Tuning a nanobody against a HEAT repeat protein

The target, a HEAT repeat domain-containing protein from Zetaproteobacteria: MKRLPGALMTDDDSQSSHAGFLLTVLADKDEDACLRENAAVYLGHMDDPMILAALICLASDADQYDRLLERCGNAIAETWDRNRDFDIRPVIDQVTEPAREAIRGWLNSK

The starting nanobody: QVQLVESGGGLVQAGDSLTLSCAASGRISTNLLVGWFRQHPGKEREFVASIFVPVGLPYYADSVKGRFTISRDDVKNMVYLQMNSLKPEDTAVYYCAALDISSIGDFLTEEGYWGQGTQVTVSS

Folding the sequences together gives this model.
């Protein structure tokens, strides 16, 4: 079974390894909250469709606590704002309210 | 568990348009990231475009931005790659691939699904 190598991972990309570690931290419900929230912030500085998809999935998960959802929303908005090459509206419609409010806050401050 | 079948490849002239289709079947998750990759003769596979199916979120490689458009049809479980203003440099085998994002944080160990590829040849 072949992987999807260009979306997140090129084989020896050190940024790809760092992104994978941050995604592991972000996804671990037992991890320290500050570390998880910082991971979301850092991932928002990366331009990769797999990272963005993961942030949207987490931001849509009602079982996550509000501060983390807010950080995911901020990360999504920052990613959108850098290139403005996709429509943010379907994302706003799908995510949880804390993430949605964070995205709206970003859009209003511009 | 997921099978992907590409179609729509062929021989065209520079400047022509072509639409590739990717049909997904089997046990399909709603959280698929579906992508198109291409492999030029004698070179490694490279990313072309992707779509995150739940929200229809597209992403493009710089080399195709503005010329190619990726889209989805959720009812038919189809993903399309509309290729406009084709150049001889676009000649490659095009592969559809999918990755299930439902298990966040474990992307390095998740296996993706790949189609068998469809040939696109653009003559000058």
């Amino acid at each position: 079974m072949k992987r999807l190598p260009g979306a997140l991972m090129t084989d020896d990309d050190s940024q790809s390894s760092h992104a994978g570690f941050l995604l592991t931290v972000l996804a671990d419900k037992d991890e320290d909250a500050c570390l998880r929230e910082n991971a979301a912030v850092y991932l928002g500085h990366m331009d990769d469709p797999m990272i963005l998809a993961a942030l949207i999935c987490l931001a849509s998960d009602a079982d996550q606590y509000d501060r983390l959802l807010e950080r995911c929303g901020n990360a999504i908005a920052e990613t959108w704002d850098r290139n403005r090459d996709f429509d943010i509206r379907p994302v706003i419609d799908q995510v949880t309210e804390p993430a949605r409010e964070a995205i709206r806050g970003w859009l209003n401050s511009k | 568990q997921v099978q992907l079948v590409e179609s729509g490849g062929g021989l065209v002239q520079a400047g022509d348009s072509l639409t590739l289709s990717c049909a997904a079947s089997g046990r399909i998750s709603t959280n698929l990231l579906v992508g198109w990759f291409r492999q030029h003769p004698g070179k490694e596979r490279e990313f072309v475009a992707s779509i995150f199916v739940p929200v229809g979120l597209p992403y493009y490689a710089d080399s195709v931005k503005g010329r190619f458009t990726i889209s989805r049809d959720d009812v038919k479980n189809m993903v399309y790659l509309q290729m406009n203003s084709l150049k001889p440099e676009d000649t490659a085998v095009y592969y559809c691939a999918a990755l299930d994002i439902s298990s966040i944080g474990d992307f390095l160990t998740e296996e993706g699904y790949w189609g068998q590829g469809t040939q696109v040849t653009v003559s000058s």

The site is largely helical and hydrophobic, including target M50, A53, A54 and I56, flanked by the N-terminal residues M1 to P5 and by loops carrying D47 and F86. The nanobody's CDR2 lies along the stretch from D47 to I56 and reaches F86 to Q94, while CDR3 covers A27, M50 to L58 and the N-terminus. Numbering is sequential along each chain rather than by an antibody scheme.

All structures and binding effects here are computed, not measured. Each trial is compared with the working design, the best one up to that point.

Q: What does F52L, in CDR2, do?

A: Predicted binding is reduced. Leucine still touches target A53 and I56, as phenylalanine did, but binder I101 loses its contact with target C57. The larger ring may help hold the neighbouring CDR3 in place. F52 stays.

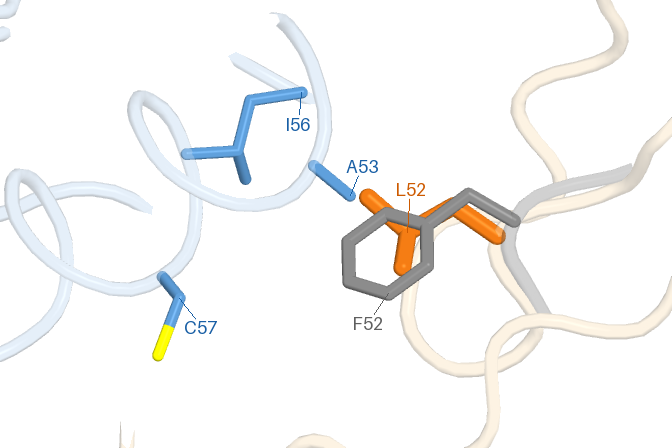
F52L beside target A53, I56 and C57, with the old side chain gray, the new one orange and target residues blue. The close-ups each come from a single predicted structure, whose polar contacts are dashed; the text counts only contacts that most of the models share.

Q: How does L57F, also in CDR2, fare?

A: The predicted effect is strongly negative. Leucine rests against target L52 and F86, and with phenylalanine there the complex has no reliable predicted arrangement. A rigid ring may be too bulky for this spot, and the mutation is dropped.

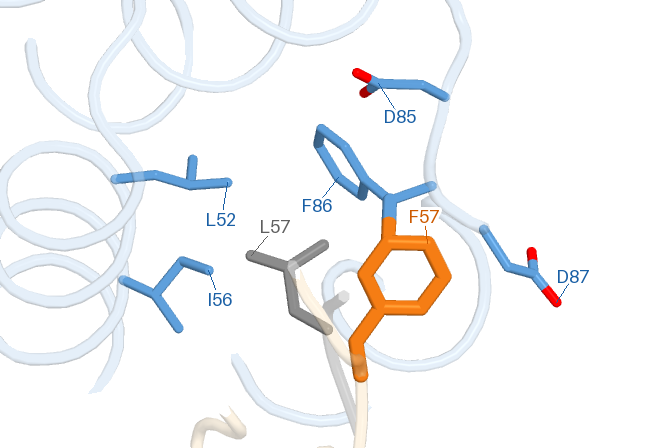
L57F with target L52, I56 and F86.

Q: What happens with G112D, near the end of CDR3?

A: Predicted binding is improved, and G112D enters the working design. Glycine's backbone hydrogen bond to target K2 goes, and aspartate finds no consistent partner in this model. Elsewhere, binder Y59 gains contact with target D47 and D48, and binder I101 with target A54. An acid could suit the nearby positive charges of K2 and R3, but the local contacts do not establish that.

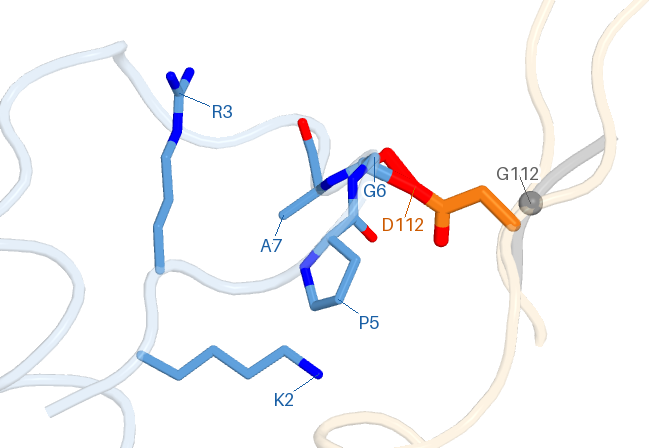
G112D near target K2, R3 and P5.

Q: What does F52L do with D112 in place?

A: It is predicted to be strongly deleterious. Leucine again keeps target A53 and I56, and binder F107 picks up A53. However, binder L33 loses A53, and I101 loses both A53 and A54. In both backgrounds, then, the ring seems to support the packing around it, and F52 is retained.

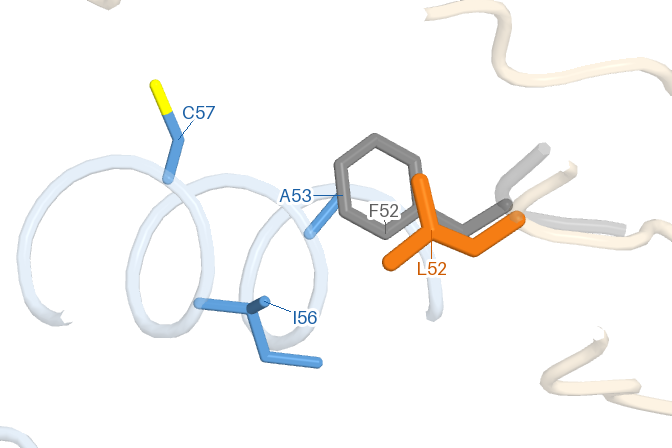
F52L in the D112 background, with target A53, I56 and C57.

Q: What about L57V+G105T, in CDR2 and CDR3?

A: The pair is expected to help, and both mutations are carried forward. Valine keeps target F86 but gives up L52, while threonine only grazes target A27, as glycine did. Binder I101 also loses target A54. These contacts do not explain the gain, and neither mutation can be credited alone.

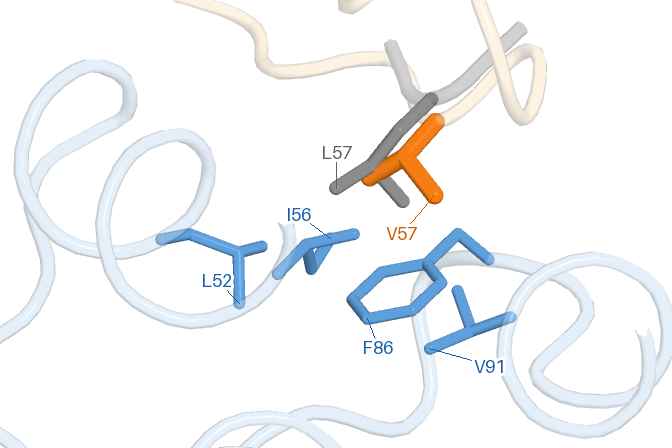
L57V with target L52, I56 and F86.

Q: How does V55M, in CDR2, turn out?

A: Predicted binding is sharply reduced. Valine nestles among target I56, P90, V91 and Q94; methionine keeps the others but loses P90. A compact branched side chain probably fills this hollow better than a long flexible one, so V55 remains.

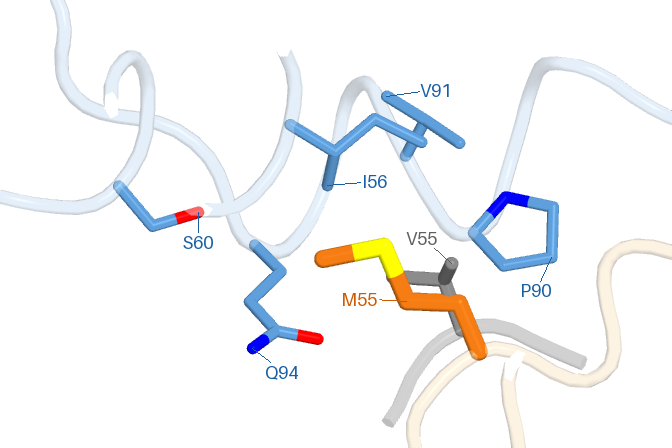
V55M among target I56, P90, V91 and Q94.

Q: What is the effect of L99I, in CDR3?

A: Predicted binding is essentially unchanged. Leucine touches target L4 and M50, whereas isoleucine reaches only M50. The L4 contact may be dispensable because binder L33 and F37 also cover that residue. The working design keeps L99.

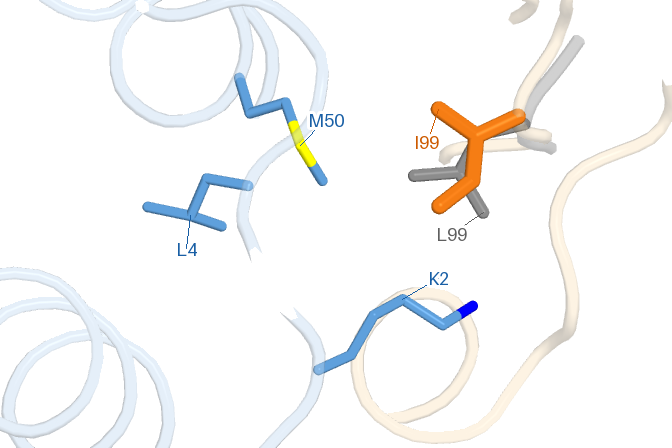
L99I beside target L4 and M50.

Q: What does L108V+E110P do to CDR3?

A: It is expected to hurt badly, and is set aside. In the working design, L108 leans against target L23 and T24, and E110 has no regular partner. The variant cannot be placed on the target with confidence. Valine may fall short of the helix, or proline may distort the loop.

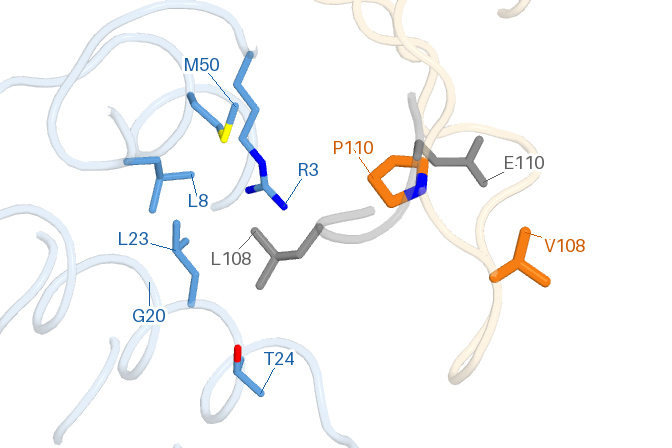
L108V+E110P overlaid on the working design's pose, with target R3, L23 and T24.

Q: How does L33V, in CDR1, fare?

A: The predicted effect is strongly negative. L33 spans target L4, M50 and A53, linking the N-terminal segment to the central helix, and with valine no dependable binding geometry emerges. Both side chains are hydrophobic, so leucine's reach or shape probably matters. L33 stays.

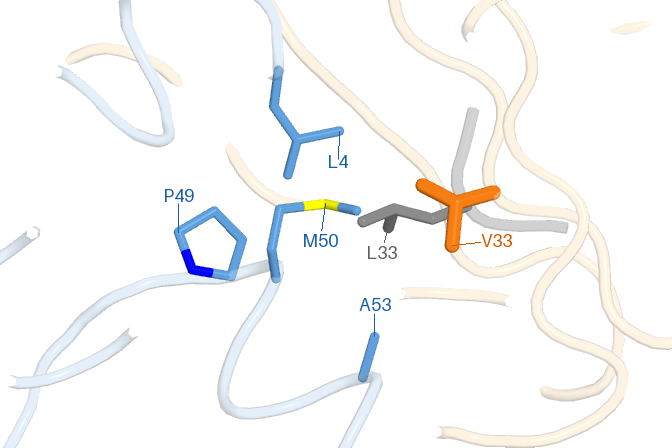
L33V with target L4, M50 and A53.

Q: What happens with P54S+L108V, in CDR2 and CDR3?

A: Predicted binding is greatly reduced, with the nanobody's placement left uncertain. P54 only brushes target Q94, though its ring may stiffen CDR2, and L108 supplies the contacts with target L23 and T24. L108V is shared with an earlier unfavorable pair, which makes it a suspect without proving it responsible. Neither mutation is kept.

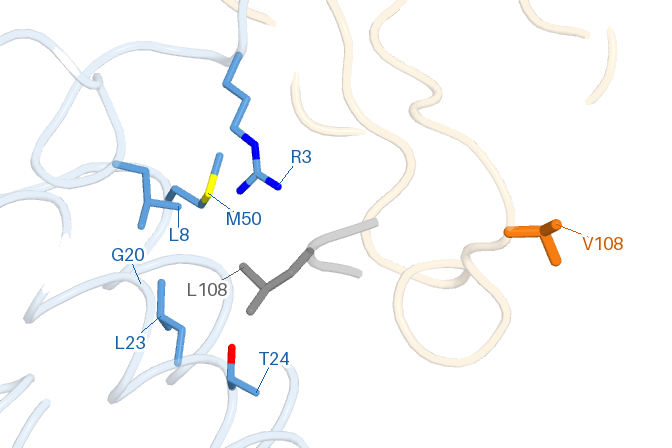
L108V overlaid on the working design's pose, with target G20, L23 and T24.

Q: What does F52E, in CDR2, do?

A: It is predicted to be highly deleterious and is rejected. The nanobody shifts to a different pose, where the glutamate lies near the like charges of target D28 and E31. The nonpolar patch at A53 and I56 that held the phenylalanine offers a carboxylate little, which may explain the move.

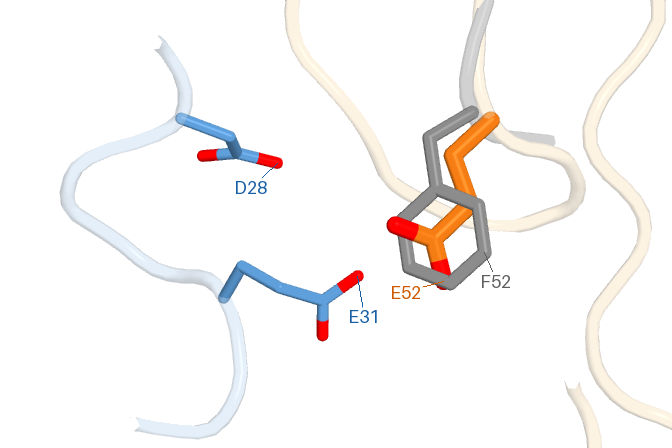
F52E with target D28 and E31, the working design overlaid on the variant's pose.

Q: What about S50A+Y59W, both in the CDR2 region?

A: The predicted effect is about neutral. Alanine sits against target P49, which serine hardly reached. Tryptophan keeps target D47, D48 and P49 and adds M9, L52, T79 and N83, but loses tyrosine's hydrogen bond to the D47 backbone. Binder D112, which in the current working design touches target R3 and hydrogen bonds to its backbone, loses both interactions. Broader packing may simply offset the lost bonds, and the pair is not adopted.

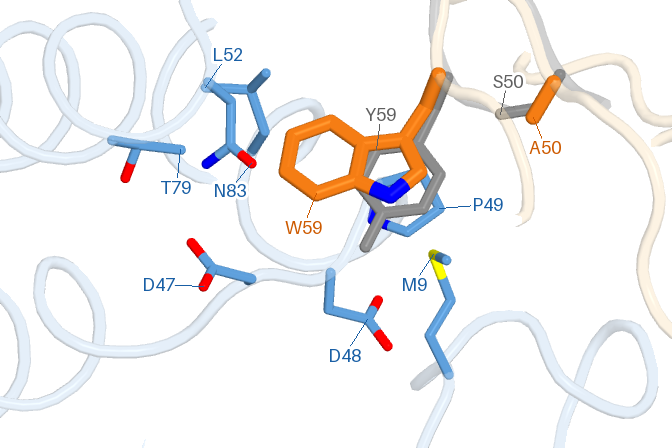
S50A+Y59W with target M9, D47, D48, P49, L52, T79 and N83.

Q: How does I104S+T105I, in CDR3, turn out?

A: Predicted binding is much reduced, and no convincing pose is found. In the working design, I104 lies against target A27 while T105 only skims it. Moving the isoleucine along by one position may leave a polar serine facing a nonpolar surface, though either mutation could be at fault. Both are dropped.

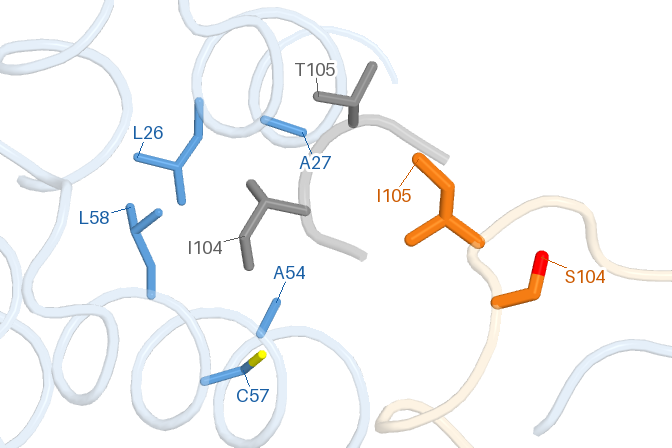
I104S+T105I overlaid on the working design's pose, with target A27, A54 and L58.

Q: What is the effect of L33P+V55I, in CDR1 and CDR2?

A: The pair is expected to hurt severely, leaving the docking unresolved, and is discarded. Proline lacks the reach of L33 toward target L4, M50 and A53, and may strain the backbone. Isoleucine could crowd the hollow that V55 fills by target P90 and V91. Their shares cannot be separated.

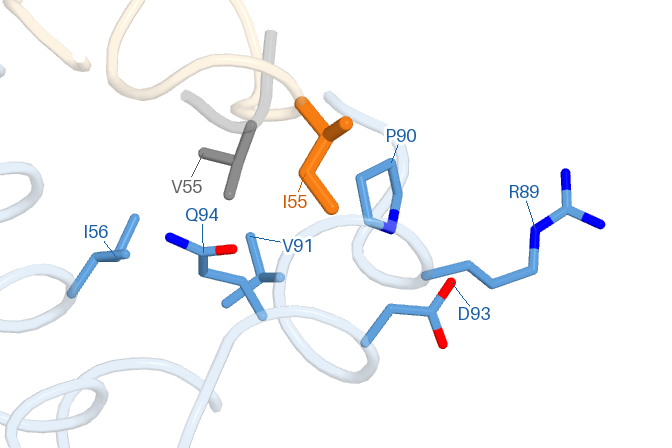
V55I overlaid on the working design's pose, with target I56, P90, V91 and Q94.

Q: What does I104V+L108V do to CDR3?

A: The predicted effect is strongly negative, again without a trustworthy pose. Each mutation trims a carbon from a side chain facing the same target helix, I104 at A27 and L108 at L23 and T24. The loop may need that length to reach it. The working design keeps both original residues.

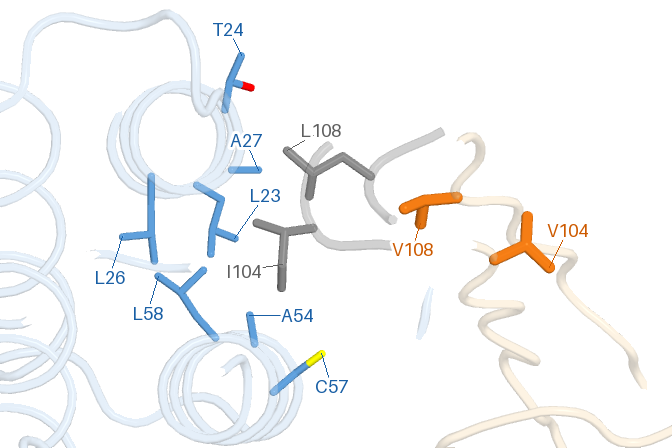
I104V+L108V overlaid on the working design's pose, with target L23, T24 and A27.

Q: How does E111Q, in CDR3, fare?

A: It is predicted to be roughly neutral. Glutamate makes only glancing contact with target M1, and glutamine does the same with K2. The charge seems to matter little at this peripheral position, and E111 stays.

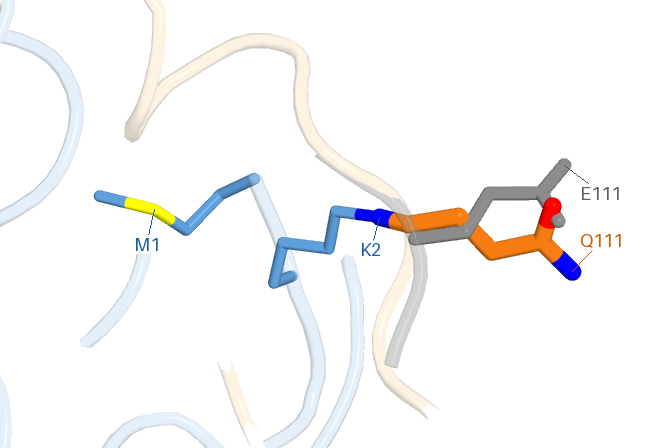
E111Q near target M1 and K2.

The best design overall carries L57V+G105T+G112D, and its predicted binding is improved over the start: QVQLVESGGGLVQAGDSLTLSCAASGRISTNLLVGWFRQHPGKEREFVASIFVPVGVPYYADSVKGRFTISRDDVKNMVYLQMNSLKPEDTAVYYCAALDISSITDFLTEEDYWGQGTQVTVSS

Its modelled interface is moderately confident. Here D112 touches target K2 and R3 and hydrogen bonds to the backbone of R3 and L4. In the framework, W114 bonds to the K2 backbone and K65 forms a salt bridge with target D85.

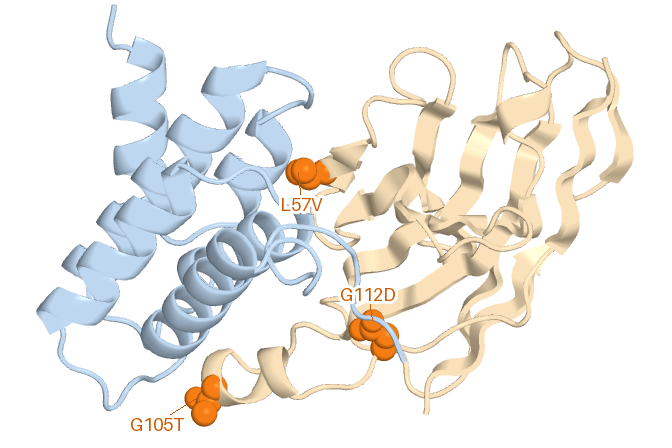
The final complex, target pale blue and nanobody pale orange, with side chains that differ from the start as orange spheres.

For this target, the predictions favor a closely fitted hydrophobic core. That means leucine at binder position 33 across target L4, M50 and A53, phenylalanine at 52 over A53 and I56, and a compact valine at 55 beside P90 and V91. Position 57 suits a modest aliphatic side chain against F86. I104 and L108 appear to need their full length, though they were only changed in pairs. At the edges, the predictions favor aspartate at 112 beside the basic N-terminus and accept either aromatic tried at 59, with some latitude at 99 and 111. They argue against a smaller or acidic residue at 52, a shorter one at 33, a longer one at 55 and a ring at 57.